The target is a DNA alkylation repair protein from Bacillota, or possibly one domain of it. The binding site is a mostly helical surface with adjoining loops, and the binder, a 94-residue miniprotein, faced it with two helices.

Target sequence: MKLNEVMKKLEELGTEQTKKTLMNHGICEPLFGVKITDMKKLVKYIKNDDDLVKELYNTGNYDVMYLAGLSINPKNTTKDLLEEWVKKSNCYAT

Starting binder: SEKISKFIETVQDLINSAMEVVEEQAKSSKNPKKVIKRAAPILHPFIYPYVNYYFEENGEDDEESEEEKEEVLDLLEDYLNKLVKKLMEKIKSQ

Predicted complex (target, then binder):
């Protein structure tokens, strides 16, 4: 899948109810409000495309970044990469 | 077994490294408690691909392997949650 196709699919899967629940647990905008079980169904189309995983992570959208995390290649993921993702993901760290 | 114990320790070391970044971010944030609370949903998705990869390489296609995989997932999720809780308590005492 391409970035725009993943973004469109996640937006369609999002609900206001899930979005409110996530925000009540401290999740910041932007997000679509996608259930983890729905995101897991997309992993098979993403996990072998490390460039797409990086693009998804760089969107800054919570659900999209979560899907990127689910889809990493463990062989290629280092402590430095994980630390970089943590630094970029935390909306309260500025 | 010794092999799975070393795998678990490896993932725990990755989580520890990422949590050091979270602690550093909390020290310089206007909202340290929110920074720490945010860490769990940031790091949680990464557990799945590491565990999936290990059991794809080392597991059998049977019920015992699936039960062990679920136990390892629960153990690592609990480990992450305990680190977040410990860091939260540390910040509250400062």
């Amino acid at each position: 899948m391409k970035l725009n196709e993943v973004m469109k699919k996640l937006e369609e899967l999002g609900t206001e109810q899930t979005k409110k629940t996530l925000m009540n647990h401290g999740i910041c905008e932007p997000l679509f409000g996608v259930k983890i079980t729905d995101m897991k169904k997309l992993v098979k189309y993403i996990k072998n495309d490390d460039d797409l995983v990086k693009e998804l992570y760089n969107t800054g959208n919570y659900d999209v970044m979560y899907l990127a995390g689910l889809s990493i290649n463990p062989k290629n993921t280092t402590k430095d990469l994980l630390e970089e993702w943590v630094k970029k993901s935390n909306c309260y760290a500025t | 077994s010794e092999k799975i114990s070393k795998f678990i320790e490896t993932v725990q070391d990755l989580i520890n490294s990422a949590m050091e970044v979270v602690e550093e971010q909390a020290k310089s944030s206007k909202n340290p408690k929110k920074v720490i609370k945010r860490a769990a949903p940031i790091l949680h998705p990464f557990i799945y691909p590491y565990v999936n990869y290990y059991f794809e390489e080392n597991g059998e296609d049977d019920e015992e392997s699936e039960e062990e995989k679920e136990e390892v997932l629960d153990l690592l999720e609990d480990y992450l949650n305990k680190l977040v809780k410990k860091l939260m308590e540390k910040i509250k005492s400062q």

All structures and binding effects described here were computed rather than measured. Each design was made from, and compared with, the best binder so far, called the template. Mutated residues always belong to the binder, and the residues they contact belong to the target.

## Design 1: position 45

Under Pro45→Phe, predicted affinity fell steeply. The proline, in helix 2, had rested against the target's Tyr66, Gly69 and Leu70, whereas the mutant had no reliable bound structure. The helix probably lay too close to the target here to admit an aromatic ring.

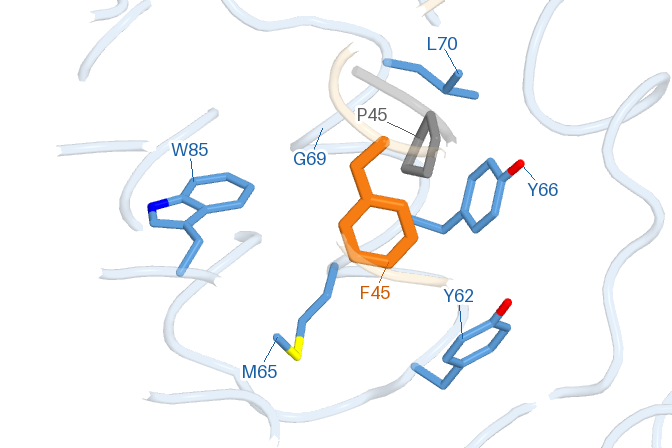
Pro45→Phe near Tyr66, Gly69 and Leu70, with the old side chain gray, the new one orange and target residues blue. The close-ups each come from a single predicted structure, whose polar contacts are dashed; only those that persist from model to model count as bonds in the text.

## Design 2: position 18

The Ala18→Gly variant's computed affinity stayed about level with the template's. Both residues only grazed the target's Leu82 and Val86 from helix 1, so the methyl group apparently contributed little.

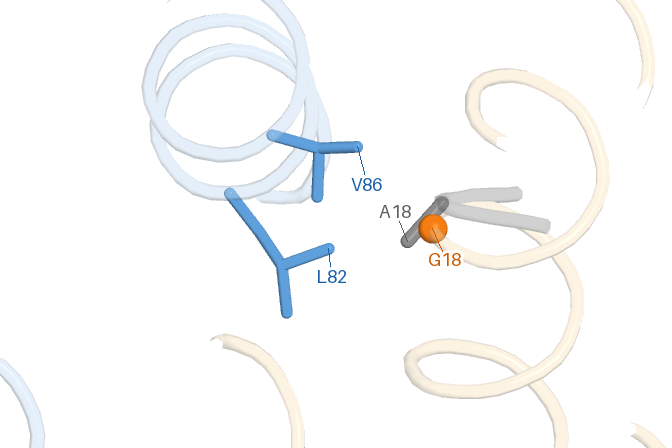
Ala18→Gly beside target Leu82 and Val86.

## Design 3: position 48

Introduced into the template, Tyr48→Phe impaired predicted binding. Either ring lay against the target's Lys40 and Leu70, although the binder's Arg38 lost touch with Ile27. The local contacts did not explain why the hydroxyl mattered.

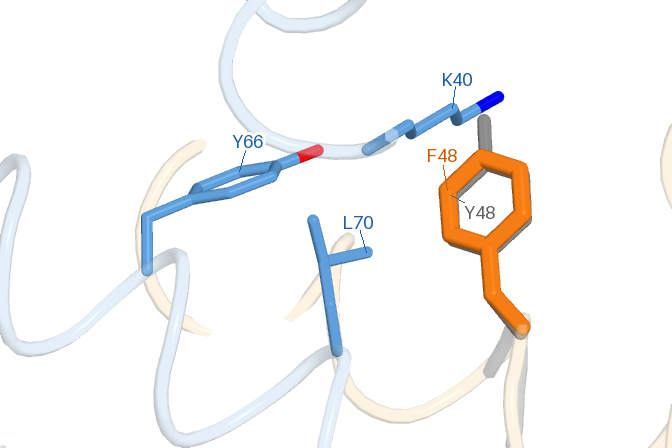
Tyr48→Phe with target Lys40, Tyr66 and Leu70.

## Design 4: position 34

Compared with the template, the binder carrying Lys34→Ile showed a loss of modelled affinity. Lysine had lain against the target's Tyr92, while isoleucine met Gly26 instead. A long, flexible chain may cover that aromatic ring better than a short, branched one.

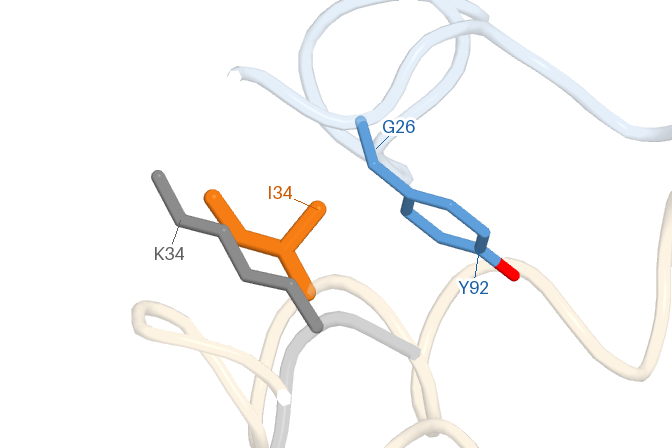
Lys34→Ile with target Gly26 and Tyr92.

## Design 5: positions 42, 45 and 49

By prediction, Ile42→Tyr + Pro45→Tyr + Pro49→Arg was a major loss for binding. Tyr42 moved toward the target's Tyr66 and Trp85, and Tyr45 reached Ile36 but left Gly69. Arg49 replaced proline's packing on Leu70, Ile72 and Pro74 with a hydrogen bond to the Leu70 backbone. Bulk at 45 was a likely culprit, given design 1, but the effects could not be separated.

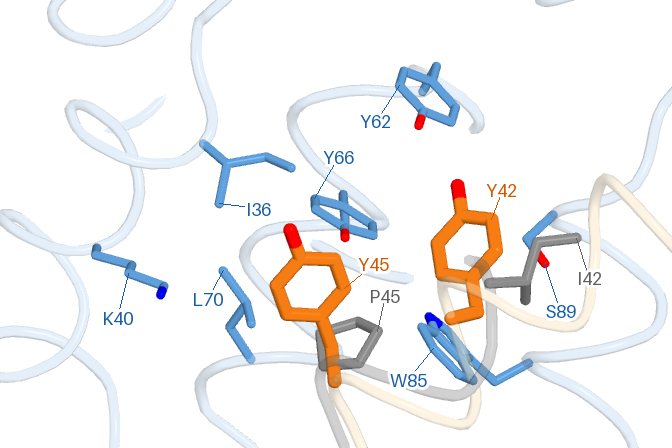
Ile42→Tyr + Pro45→Tyr near target Tyr66, Leu70 and Trp85, with the old binder laid onto the new pose.

## Design 6: positions 42, 46 and 50

Under Ile42→Val + Phe46→Leu + Tyr50→Arg, computed affinity dropped sharply. Val42 kept only the target's Ser89. Leu46 still touched Leu82 and Trp85 but no longer Gly69 or Ile72, and Arg50 also left Ile72, while hydrogen-bonding to Thr77 and the Pro74 backbone. The polar contacts apparently could not replace the combined hydrophobic packing.

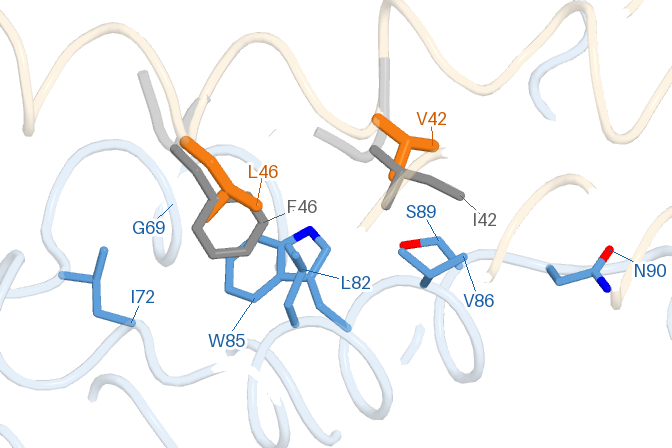
Phe46→Leu + Ile42→Val among target Ile72, Leu82, Trp85 and Ser89.

## Design 7: position 44

The His44→Val variant's predicted affinity sank below the template's. Histidine had hydrogen-bonded to the target's Tyr66, which valine barely reached. Losing that polar partner plausibly accounted for the decline.

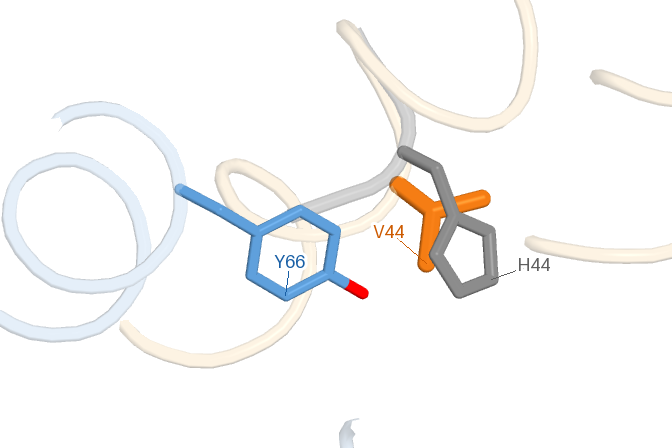
His44→Val beside target Tyr66.

## Design 8: position 42

Placed in the template, Ile42→His left modelled binding essentially unaltered. The side chain kept the target's Ser89 but exchanged Val86 and Asn90 for Tyr62 and Met65. Hydrogen bonds elsewhere were both made and broken, so gains and losses may have cancelled.

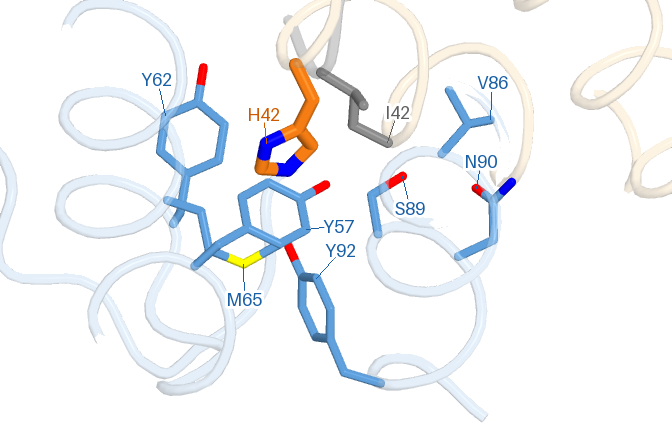
Ile42→His among target Tyr62, Met65, Val86 and Ser89.

## Design 9: positions 17, 21 and 49

Relative to the template, Ser17→Arg + Val21→Arg + Pro49→Lys showed a large loss of predicted affinity. Arg17 lost serine's hydrogen bond to the target's Glu83. Arg21 formed a salt bridge with that glutamate but abandoned Val86 and Lys87, while Lys49 kept proline's partners. Adding positive charges to a site already bearing several lysines may have outweighed the salt bridge.

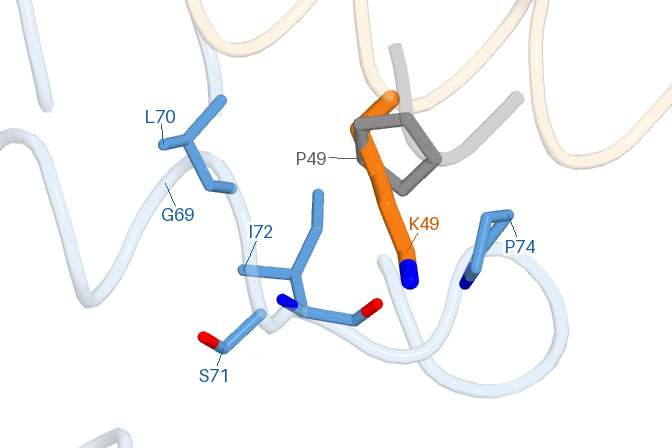
Pro49→Lys against target Leu70, Ile72 and Pro74.

## Design 10: position 38

In the calculations, Arg38→His was a gain for binding, and this design became the template. Both side chains lay against the target's Ile27, Asn90 and Tyr92, so the contacts offered no explanation. A compact, largely neutral ring might be cheaper to bury among these loops than a charged, flexible arginine.

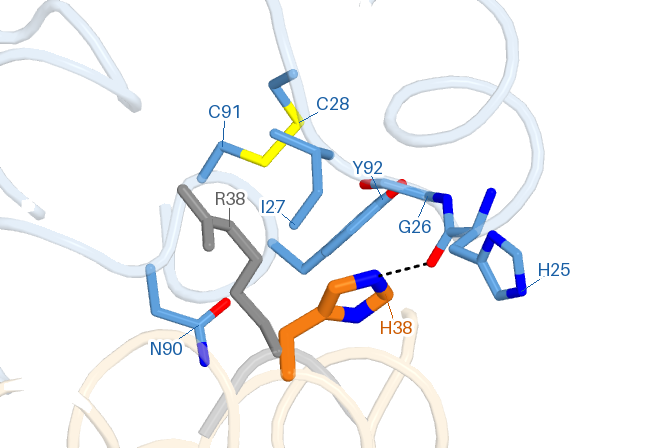
Arg38→His among target Ile27, Asn90 and Tyr92.

## Design 11: position 42

Under Ile42→Leu, predicted affinity rose, and the mutation was carried forward. Isoleucine had faced the target's Val86, Ser89 and Asn90, whereas leucine settled against Tyr62, Met65 and Tyr66. The binder's His38 also gained a hydrogen bond to the Cys28 backbone. Leucine's shape seemed to suit this hydrophobic cluster, which the more polar histidine of design 8 had only partly engaged.

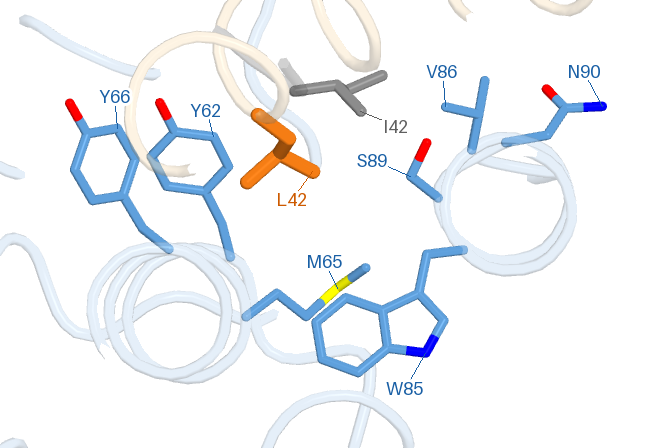
Ile42→Leu with target Tyr62, Met65, Tyr66 and Val86.

## Design 12: positions 38, 45 and 46

The His38→Ile + Pro45→Tyr + Phe46→Met variant's computed affinity fell far below the template's. No dependable pose emerged. Isoleucine could not reproduce histidine's side-chain hydrogen bonding, methionine removed the ring that had lain on the target's Trp85, and position 45 was again bulky. Any of these could have contributed.

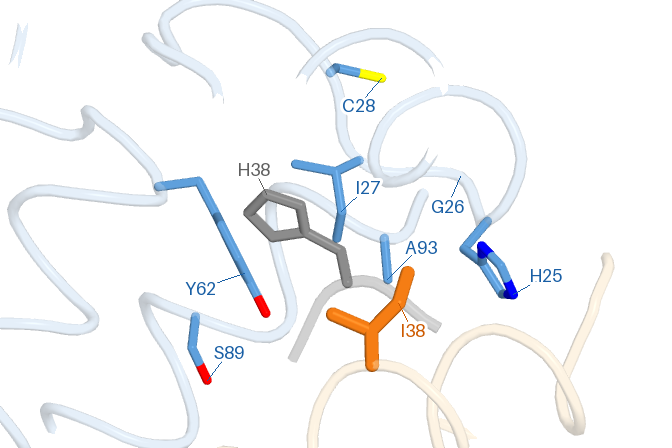
His38→Ile near target Ile27, Cys28 and Tyr62.

## Design 13: positions 43, 48 and 49

Built into the template, Leu43→Glu + Tyr48→Phe + Pro49→Tyr severely impaired predicted binding. The binder could not be placed with confidence. Leu43 had only brushed the target's Val86, but Phe48 had already been unfavorable alone, and tyrosine at 49 may have crowded the surface around Ile72.

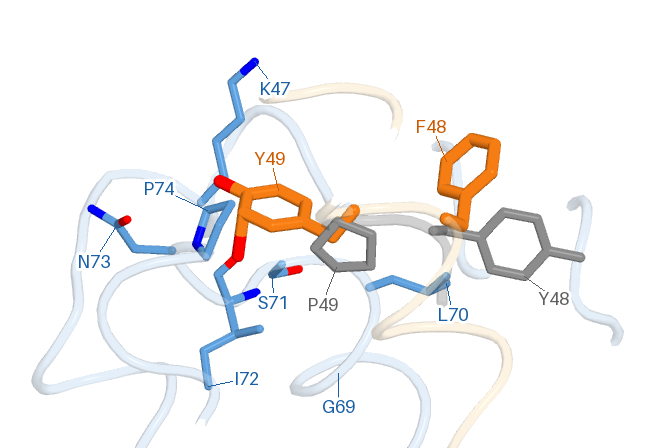
Pro49→Tyr + Tyr48→Phe near target Leu70, Ile72 and Pro74.

## Design 14: positions 21, 35 and 49

Against the template, the binder carrying Val21→Glu + Val35→Gln + Pro49→Tyr showed a large loss of modelled affinity. Glu21 kept valine's partners but put a negative charge beside the target's Glu83. Gln35 hydrogen-bonded to the Cys91 and Tyr92 backbone, and Tyr49 added Ser71, while the binder's Tyr50 lost Ile72. Charge repulsion or crowding could have outweighed the added contacts.

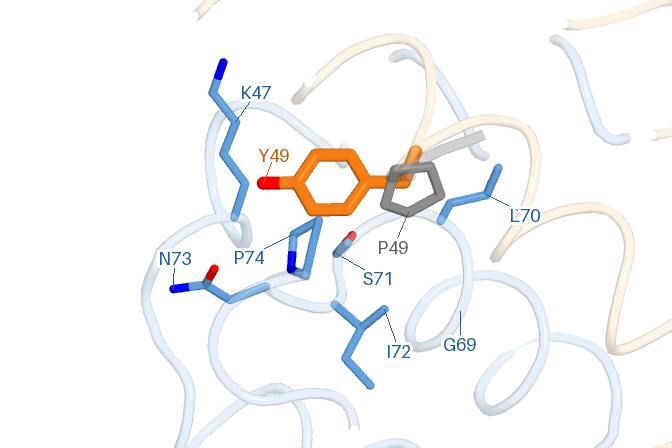
Pro49→Tyr with target Leu70, Ser71, Ile72 and Pro74.

## Design 15: position 53

Tyr53→Asp was predicted to be roughly neutral for binding. Aspartate kept the target's Pro74 and turned a packing contact with Lys75 into a salt bridge, as the binder's Glu57 also paired with that lysine. Ion pairs and aromatic packing appeared about equally useful here. The template retained tyrosine.

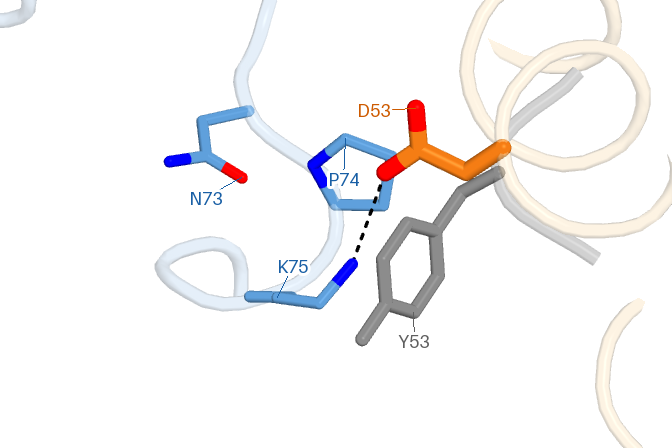
Tyr53→Asp beside target Pro74 and Lys75.

## Design 16: positions 22, 39 and 45

Under Val22→Ile + Ala39→Gln + Pro45→Ala, computed affinity moved upward, and all three entered the template. Ile22 packed against the target's Val86, which valine had scarcely reached. Gln39 extended beyond alanine's reach to hydrogen-bond with Ser89 and the Val86 backbone. Ala45 preserved proline's contacts while restoring a backbone NH to the helix. Each change was plausibly helpful, but none was tested alone.

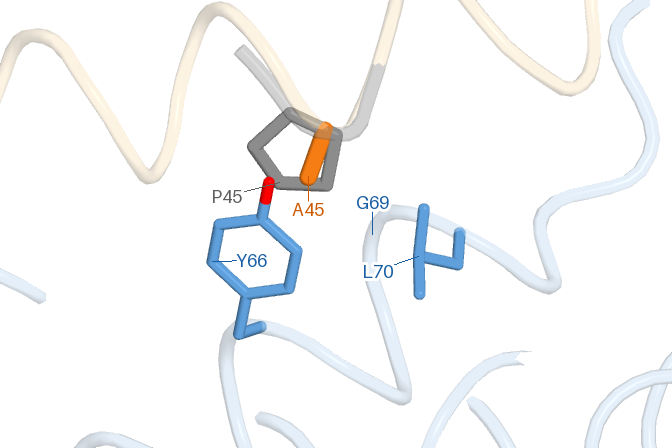
Pro45→Ala against target Tyr66, Gly69 and Leu70.

## Design 17: position 21

The Val21→Phe variant's predicted affinity sank far below the template's. The ring touched the target's Glu83 and Lys87 but lost Val86. The binder's Gln25 and Gln39 also lost hydrogen bonds, to the Val86 backbone and Ser89 respectively, suggesting that the larger side chain disturbed the seating of helix 1.

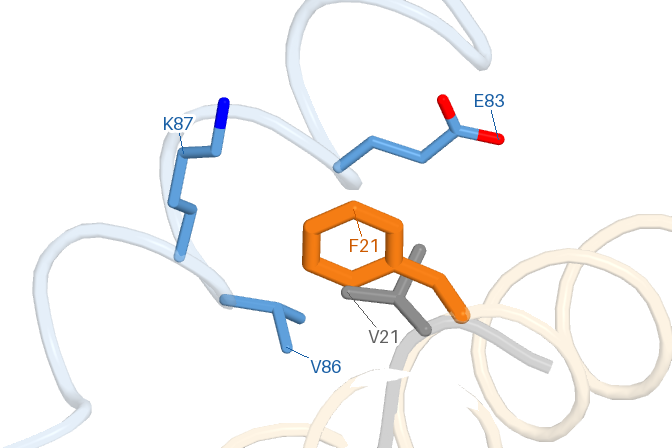
Val21→Phe with target Glu83, Val86 and Lys87.

## Design 18: position 42

Returned to the template, isoleucine (Leu42→Ile) weakened modelled binding. It touched the target's Tyr62 and Tyr66 but missed Met65. Together with design 11, this suggested that leucine, which branches farther from the backbone, fitted the whole cluster better.

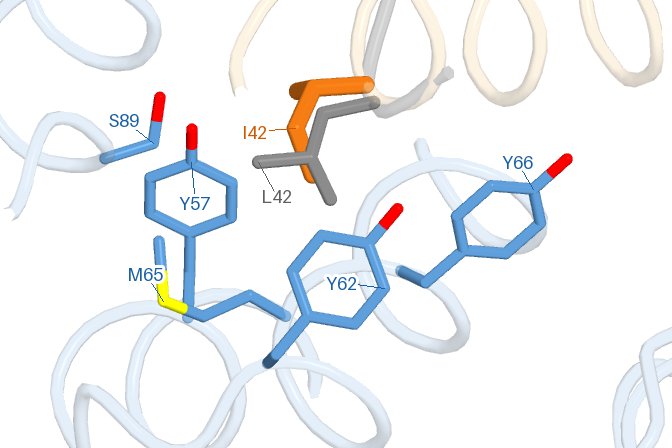
Leu42→Ile with target Tyr62, Met65 and Tyr66.

## Design 19: position 29

In comparison with the template, Ser29→Glu showed no appreciable change in predicted affinity. This loop residue traded a hydrogen bond to the backbone of the target's Tyr92 for packing against the same residue, apparently an even exchange. Serine was kept.

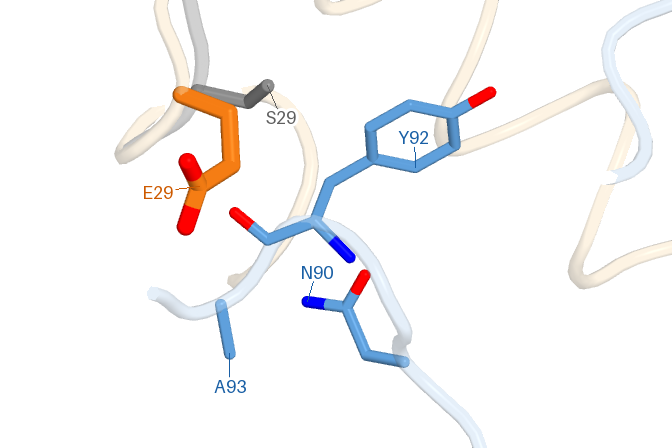
Ser29→Glu near target Asn90, Tyr92 and Ala93.

## The resulting binder

Design 16 was the best overall, with a confidently modelled interface and predicted binding far better than the starting binder's. It carried Val22→Ile + Arg38→His + Ala39→Gln + Ile42→Leu + Pro45→Ala.

Final sequence: SEKISKFIETVQDLINSAMEVIEEQAKSSKNPKKVIKHQAPLLHAFIYPYVNYYFEENGEDDEESEEEKEEVLDLLEDYLNKLVKKLMEKIKSQ

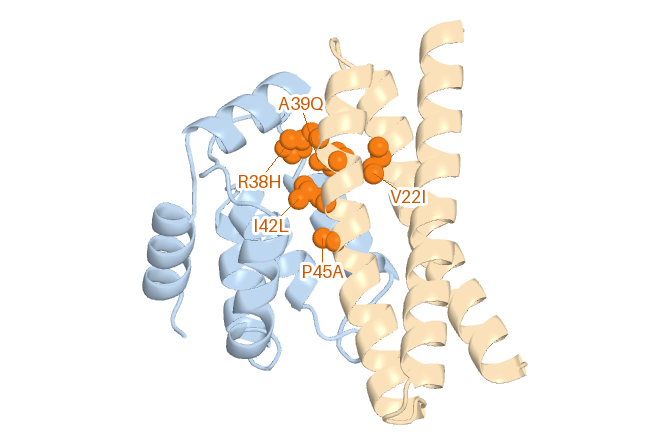
The whole final complex, with the target pale blue, the binder pale orange and side chains that differ from the start as orange spheres.

## What the target wants

The predictions favored a closely fitted hydrophobic face on helix 2: leucine at 42 against the target's Tyr62, Met65 and Tyr66, and a small residue at 45 over Gly69. The binder's Phe46, Pro49 and Tyr50 covered the target surface around Ile72. Every design replacing one of them fared much worse, although always with other mutations present.

Around this core, the calculations preferred histidine to arginine at 38, and supported keeping Lys34, His44 and Tyr48 in the binder. The target's Val86 was best served by valine at 21, with Ile22 and Gln39 supported only as part of a group. Positions 18, 29 and 53 tolerated the substitutions tried.

The predictions argued against aromatic bulk at 21 and 45 and, less directly, against charges at 21, large residues at 49, and exchanging core packing for polar contacts.